Client: The target is a YCII-related domain-containing protein from Bacillota, with this sequence: MSENNSTPSGKMHFMLWSTPARATFRQDMTEEERNIMTQHVAYWTDKQTQGIALVFGPVLKNPAAPNGLGIVEAENEAQVSKWIAEDPAVIGGVMTTEFYPMLATLPKSYPRS

The starting design is a 74-residue minibinder: SRRLADFFPEIIKILRSGDPNAVEKLSKLLKGFDLYTVRRFARFTLFLYPNDPQVRAVLRELIRKVEEEIRREQ

The two are predicted to dock like this:
């Protein structure tokens, strides 16, 4: 029952789930942690511009320490692992990120700007 | 291609400066990025500064200007 979860375009999709270091993180970030998180925002905004991250943002259920959700297109898991490892929030130890393969459909036309 | 990550030190410097021209300086710095990229970045950054009225005011005005420009182009 092994399945290739590639789309018709040959790309795979993954859901990324990032968890902040503590339950009060957004309320009590230090200046250093805030700088790291701003770099994190720049990092994934650039990935959206490149067409890699289709959706990325905080999930507002727990506004004191929101989880981050991302949906990415990738060639394989190794790419996703690399992108997570290079994320400033992961490098700085302020978020941990896990990922899961998923099947996705995309709109016929999707602006990348 | 152009990356926001490459501009990060200058973006933070301007945001924290207290400069009355901060919005103009950010607009000029980010001119080469499409408006939707700037809006996404600014909205997420605003979320990170819940308790800093100075930074929030700069980001809110930048967002307002970008949204006005988007509307004019549609």
């Amino acid at each position: 029952m092994s399945e290739n979860n590639s789309t018709p375009s040959g790309k795979m999709h993954f859901m990324l789930w990032s968890t902040p270091a503590r339950a009060t993180f957004r309320q009590d970030m230090t200046e250093e942690e805030r700088n790291i998180m701003t770099q994190h925002v720049a990092y994934w905004t650039d990935k959206q511009t490149q067409g890699i991250a289709l959706v990325f943002g905080p999930v507002l259920k727990n506004p004191a320490a929101p989880n981050g959700l991302g949906i990415v297109e990738a060639e394989n898991e190794a790419q996703v692992s690399k992108w997570i490892a290079e994320d400033p929030a992961v490098i700085g130890g302020v978020m941990t990120t896990e990922f899961y393969p998923m099947l996705a459909t995309l709109p016929k036309s999707y602006p990348r700007s | 291609s152009r990356r926001l990550a490459d501009f990060f030190p200058e973006i933070i410097k301007i945001l924290r400066s207290g400069d009355p021209n901060a919005v103009e300086k950010l607009s000029k710095l980010l001119k080469g990025f499409d408006l939707y990229t700037v809006r996404r970045f600014a909205r997420f950054t605003l979320f990170l500064y819940p308790n800093d009225p100075q930074v929030r005011a700069v980001l809110r005005e930048l967002i307002r200007k970008v949204e006005e420009e988007i509307r004019r182009e549609q």

Where do they meet?

Consultant: The site is a helical stretch of the target from about Glu31 to Thr49, together with Arg26, Met29 and a patch around Phe56 and Pro58. Binder helix 1 runs from target Asp46 to Glu31, while helix 3 presents Phe41, Phe44, Phe47 and Leu48 to a largely nonpolar surface. All structures and outcomes here are computed, not measured, and real binding may differ.

Client: What does the first step, F44W with L48T, do?

Consultant: Predicted binding is essentially unchanged, so the starting design stays. Binder Trp44 keeps the old contacts with target Val41 and Phe56 to Pro58, and also reaches the target's own Trp44. Binder Thr48 retains target Met37 but loses Met29 and Thr38. A gain and a loss may be cancelling.

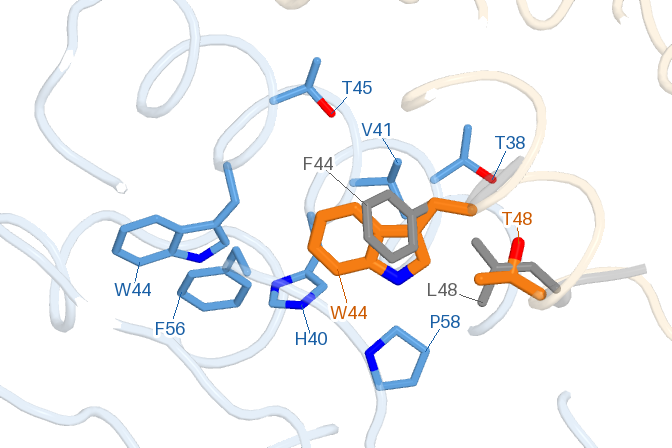
F44W and L48T near target Val41, Trp44 and Phe56, with old side chains gray, new ones orange and target residues blue. Each close-up shows one of several predicted models, with close polar atoms joined by dashes; the description keeps to bonds found in a majority of the models.

Client: What about L4K, T37D and L48F?

Consultant: That design ranks far lower and is dropped. The prediction cannot place it reliably, so there are no new contacts to read. The mutations replace binder Leu4 against target Thr45, Thr37's hydrogen bond to target Thr49, and Leu48 against target Met29 and Met37. Any of them could be responsible.

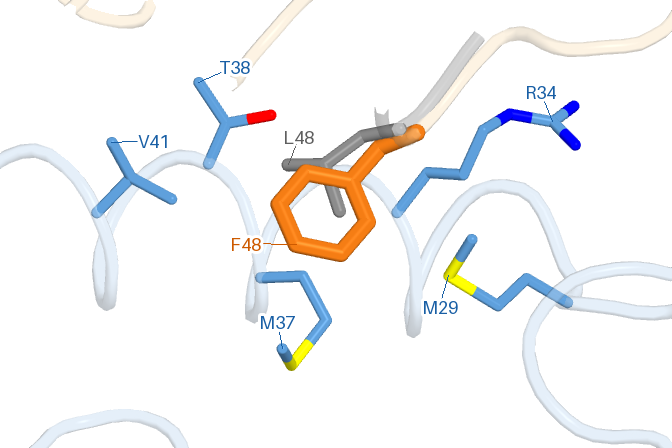
L48F with target Met29, Arg34, Met37 and Thr38.

Client: And R3P, R39L and F44L?

Consultant: Predicted binding is improved, and all three carry forward. Binder Leu44 still lies against target Val41, Phe56 and Pro58, though no longer Gly57. Pro3 only grazes target Asp46, and binder position 39 has no consistent contact before or after. The contacts don't explain the gain.

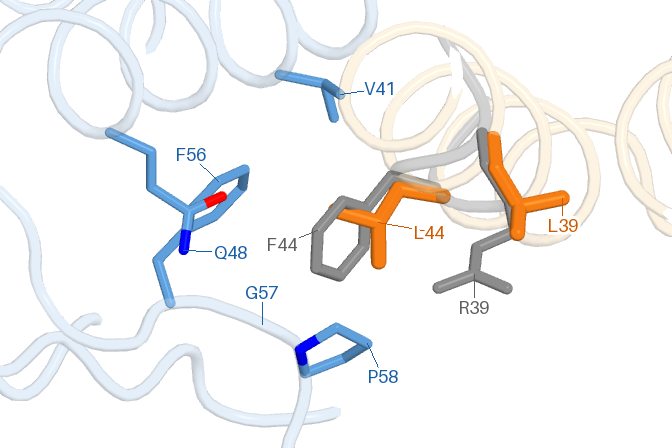
F44L and R39L with target Val41, Gln48, Phe56 and Pro58.

Client: How do F41H and L44E fare?

Consultant: They score far below the best design so far. Binder His41 only brushes target Val41 and Ala42, where phenylalanine sat firmly, and Glu44 loses target Pro58. Putting a polar ring and a charge against nonpolar surface probably costs hydration with little in return.

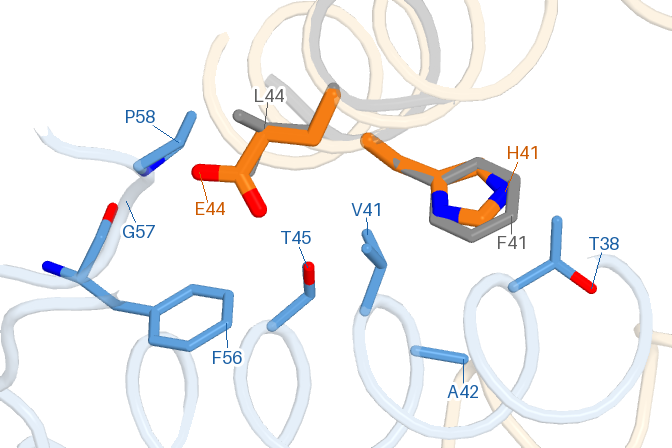
L44E and F41H with target Val41, Ala42, Phe56 and Pro58.

Client: What happens with P50E alone?

Consultant: It comes out ahead in the prediction and is kept. Binder Pro50, in the loop after helix 3, simply rested against target Arg26. Glutamate forms a salt bridge with that positive side chain, the likely source of the gain. Binder Phe41 also picks up target Thr38.

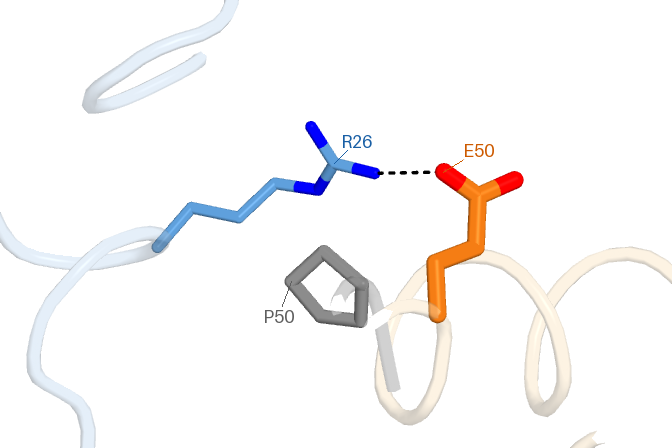
P50E beside target Arg26.

Client: Next is L4A with R16K.

Consultant: Predicted binding is reduced. Binder Ala4 keeps the backbone hydrogen bond to target Asp46 but is too short to cover Ala42 and Thr45 as leucine did. Lys16 preserves the salt bridge to target Glu31 without arginine's additional packing. Either loss could matter.

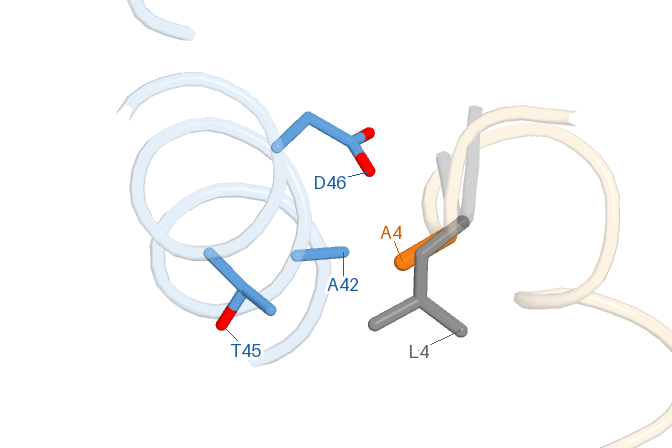
L4A with target Ala42, Thr45 and Asp46.

Client: What do I12M and F41Y give?

Consultant: The design ranks about level, and neither mutation is adopted. Binder Tyr41 keeps an aromatic ring against target Val41 and Ala42 and hydrogen bonds to the backbone of Thr38. Met12 sits more loosely against target Thr38 than isoleucine did, which may offset any benefit.

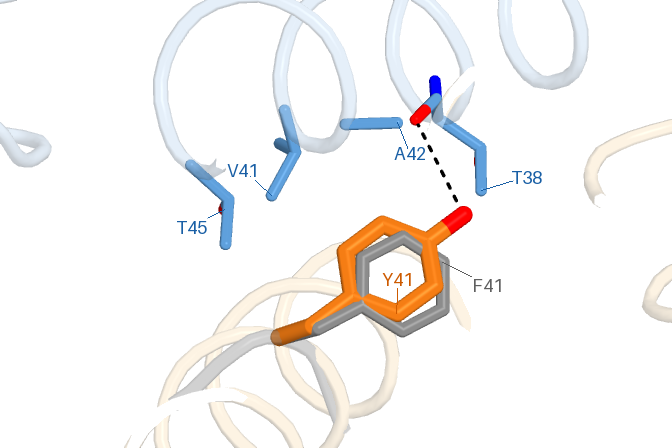
F41Y with target Thr38, Val41 and Ala42.

Client: And A5H with L44M?

Consultant: The pair is computed to be unfavorable. Binder His5 adds contact with target Ala42 and another hydrogen bond to Asp46, while Met44 reaches target Gly57. However, binder Glu50 loses its salt bridge to target Arg26, and Phe41 loses target Thr38. Local gains may come at the expense of fit elsewhere.

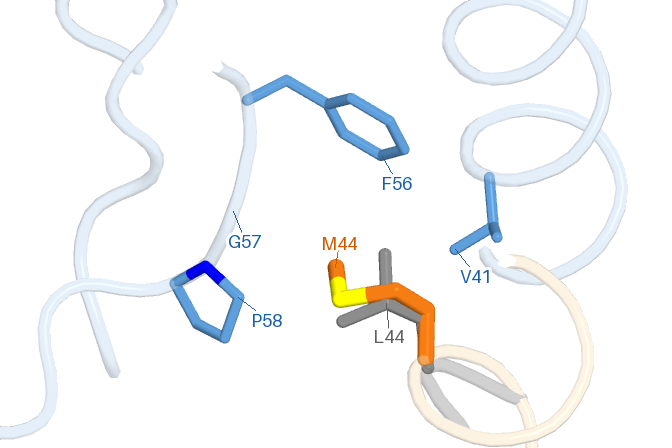
L44M with target Val41, Phe56, Gly57 and Pro58.

Client: What does L48A do by itself?

Consultant: It scores far below the best design so far. Binder Leu48 nestles among target Met29, Met37 and Thr38, with a backbone hydrogen bond to Arg34. Alanine makes only glancing contact there. A single methyl group probably leaves this hydrophobic pocket underfilled.

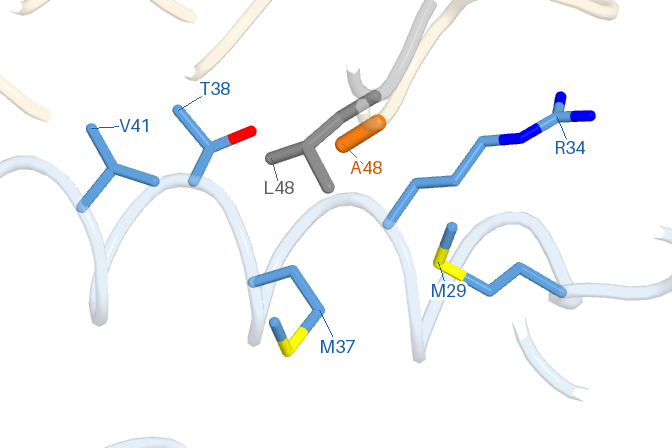
L48A with target Met29, Arg34, Met37 and Thr38.

Client: And F41H by itself?

Consultant: Predicted binding is sharply reduced. Binder Phe41 spans target Thr38, Val41 and Ala42, whereas histidine holds only Ala42. This spot appears to need a larger, more hydrophobic ring. F41H could therefore account for much of its earlier result with L44E.

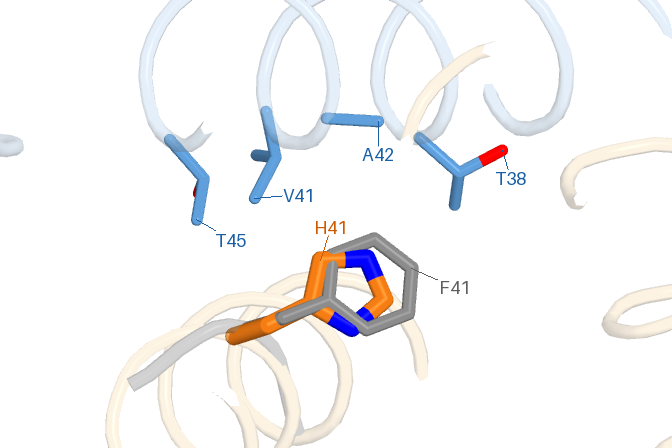
F41H with target Thr38, Val41 and Ala42.

Client: How about F8Y, T37S and L44F?

Consultant: Together they rank far lower. Binder Tyr8 gains hydrogen bonds to target Asn35, Ser37 gains one to target Thr49, and Phe44 recovers target Gly57. Binder Leu4 loses target Ala42, but the contacts hardly explain so large a fall. Extra hydrogen bonds need not help, since polar groups give up water to form them.

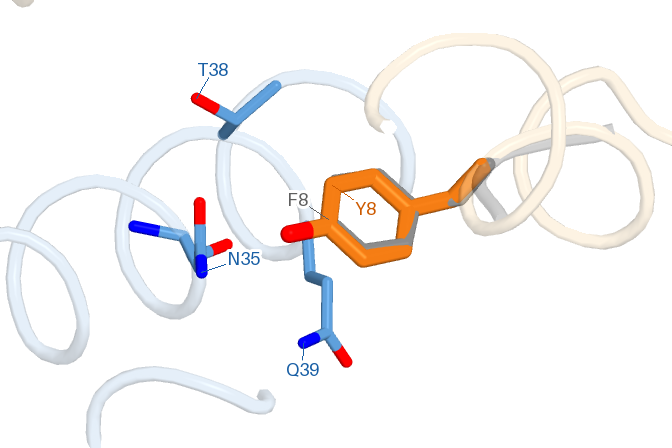
F8Y with target Asn35, Thr38 and Gln39.

Client: What comes of L4K with L44I?

Consultant: The result is far behind in the prediction. Binder Lys4 lets go of target Ala42, Thr45 and Asp46. Helix 1 seems to shift, as Ala5 loses its backbone bond to target Asp46 and Phe8 leaves target Asn35 and Thr38. Ile44 keeps leucine's partners, so the visible damage is in helix 1, though neither mutation is isolated.

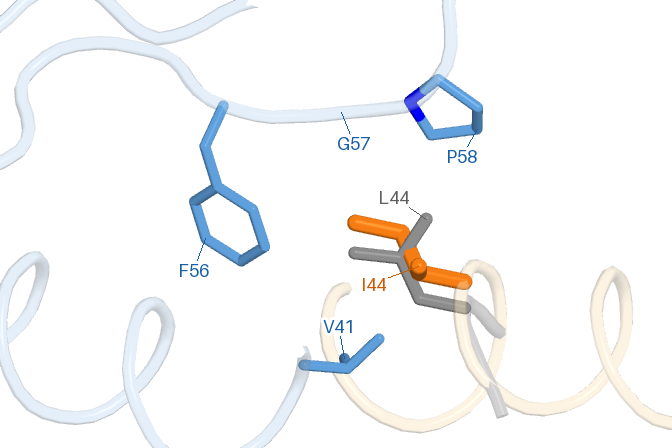
L44I with target Val41, Phe56 and Pro58.

Client: And R40D with L44F?

Consultant: They score below the best design so far. Binder Arg40 hydrogen bonds to target Gln48, and the much shorter aspartate finds no lasting partner. Phe44 again adds target Gly57. The lost bond is a plausible cause, but the return to phenylalanine may contribute.

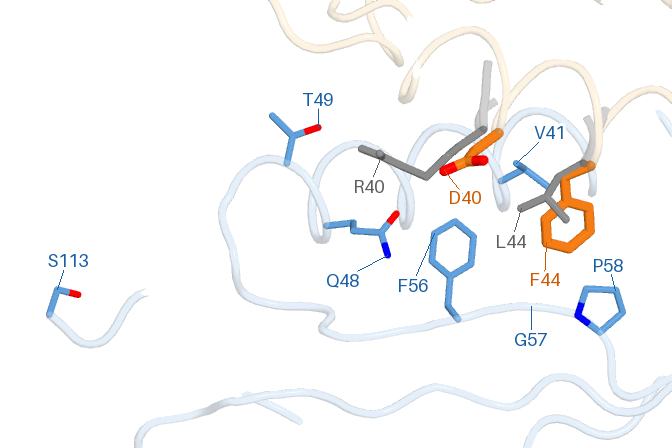
L44F and R40D with target Val41, Gln48, Phe56 and Pro58.

Client: What about P3A, L48R and Y49H?

Consultant: That combination is computed to be strongly unfavorable. Binder Arg48 still reaches target Met29 and Met37 but loses Thr38 and the backbone bond to Arg34. A positive charge between methionines and near another arginine is a likely liability. Binder His49 stays against target Arg34, while Ala3 loosens from target Asp46.

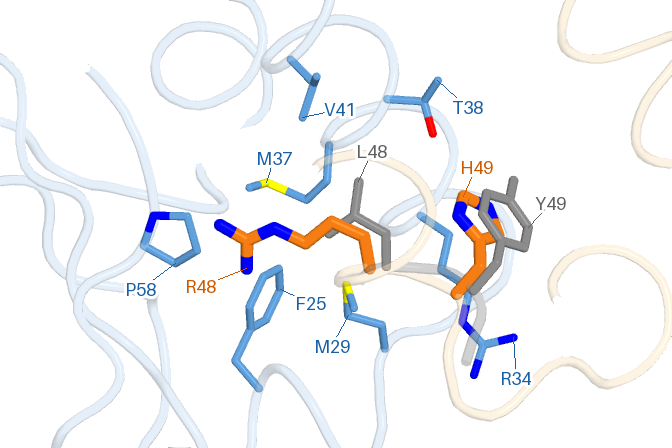
L48R and Y49H with target Met29, Arg34, Met37 and Thr38.

Client: Then F8L, F41Y and F47M?

Consultant: The design ranks lower. Binder Phe47 lies among target Arg26, Pro58, Leu60 and Pro66, and its backbone hydrogen bonds to Arg26. Methionine keeps only Pro58, suggesting that a broad ring suits this spot. Binder Leu8 also loses target Asn35 and Tyr41 loses target Thr38, so the cost may be shared.

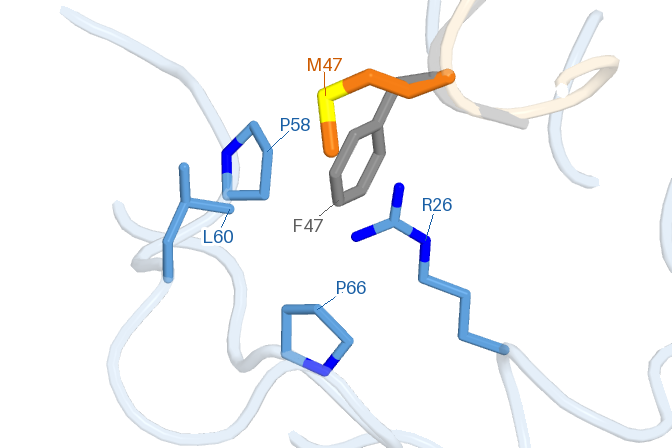
F47M with target Arg26, Pro58, Leu60 and Pro66.

Client: How does T37I with L44I turn out?

Consultant: Predicted binding is greatly reduced. Binder position 37 remains at the fringe, near target Thr45 and Thr49, and Ile44 meets target Val41, Phe56 and Pro58 just as leucine does. These contacts offer no explanation. Both designs with Ile44 fall steeply, so branching close to the backbone may fit poorly there.

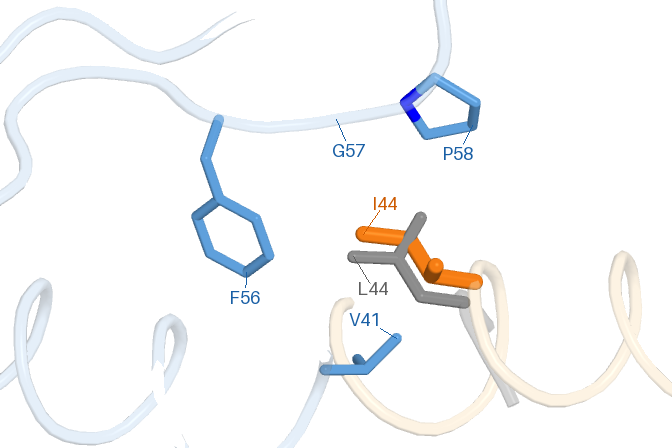
L44I with target Val41, Phe56, Gly57 and Pro58.

Client: What do L48V and Y49W do?

Consultant: They come out ahead in the prediction, and both carry forward. Binder Val48 sits against target Arg34 and Met37, giving up Met29 and Thr38. Trp49 keeps tyrosine's contact with target Arg34 and adds a hydrogen bond to Thr38, while binder Ile12 gains target Asn35. The larger ring may complement its smaller, still hydrophobic neighbor.

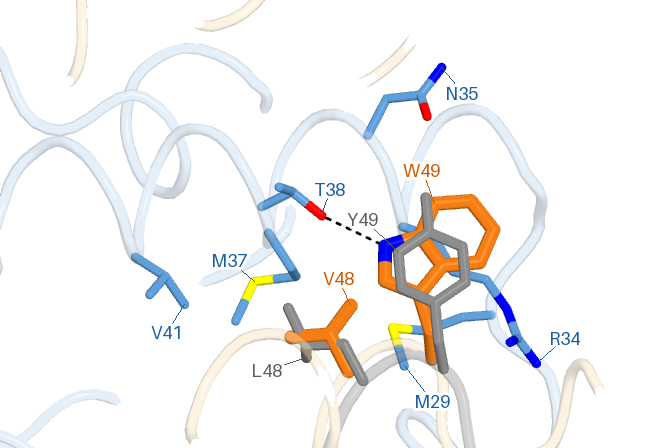
L48V and Y49W with target Arg34, Met37 and Thr38.

Client: And L4I with F8V?

Consultant: The pair scores above the best design so far and is kept. Binder Ile4 retains target Ala42, Thr45 and the backbone bond to Asp46, and now also presses against Asp46. Val8 keeps target Thr38 and Gln39 but releases Asn35. Binder Asn51 gains a hydrogen bond to the backbone of target Arg26. The binder may seat better, though the credit cannot be divided.

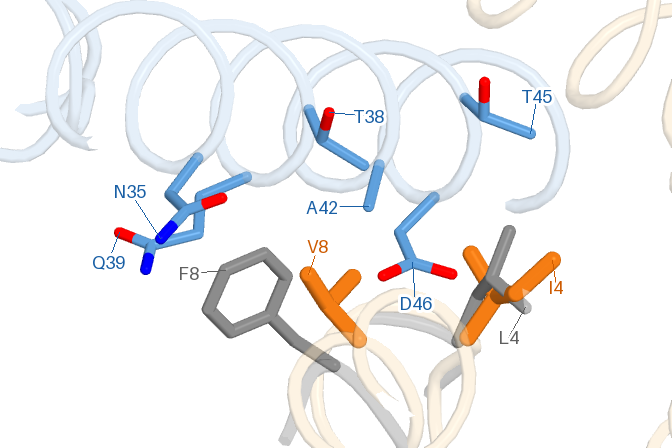
L4I and F8V with target Thr38, Gln39, Ala42, Thr45 and Asp46.

Client: Which design is best overall?

Consultant: That last one, which ranks far higher than the start and has a confidently predicted interface. It carries R3P, L4I, F8V, R39L, F44L, L48V, Y49W and P50E: SRPIADFVPEIIKILRSGDPNAVEKLSKLLKGFDLYTVLRFARLTLFVWENDPQVRAVLRELIRKVEEEIRREQ

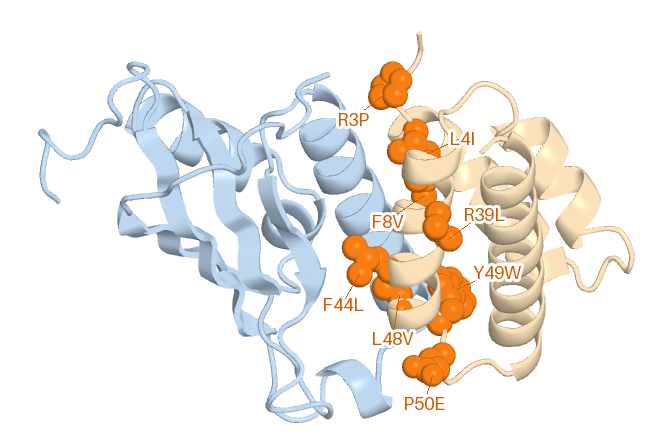
The final complex, with the target pale blue, the binder pale orange and side chains that differ from the start as orange spheres.

Client: So what does this target want from a binder?

Consultant: The predictions favor a hydrophobic center on binder helix 3: phenylalanine, or perhaps tyrosine, at 41 over target Val41 and Ala42, leucine at 44 against target Phe56 and Pro58, and phenylalanine at 47 among target Pro58, Leu60 and Pro66. Position 48 suits a medium aliphatic side chain against target Met37, either leucine or valine paired with Trp49. On helix 1, they favor isoleucine at 4 with valine at 8, and backbone hydrogen bonds to target Asp46.

Around that center, the favored design pairs binder Glu50 with target Arg26, Arg16 with target Glu31, Asp52 with target Arg34, and Arg40 with target Gln48.

The predictions argue most directly against histidine at binder position 41 and alanine at 48. With less certainty, because those mutations come in combinations, they also disfavor charges at 4, 44 or 48, alanine at 4, aspartate at 40, isoleucine at 44 and methionine at 47.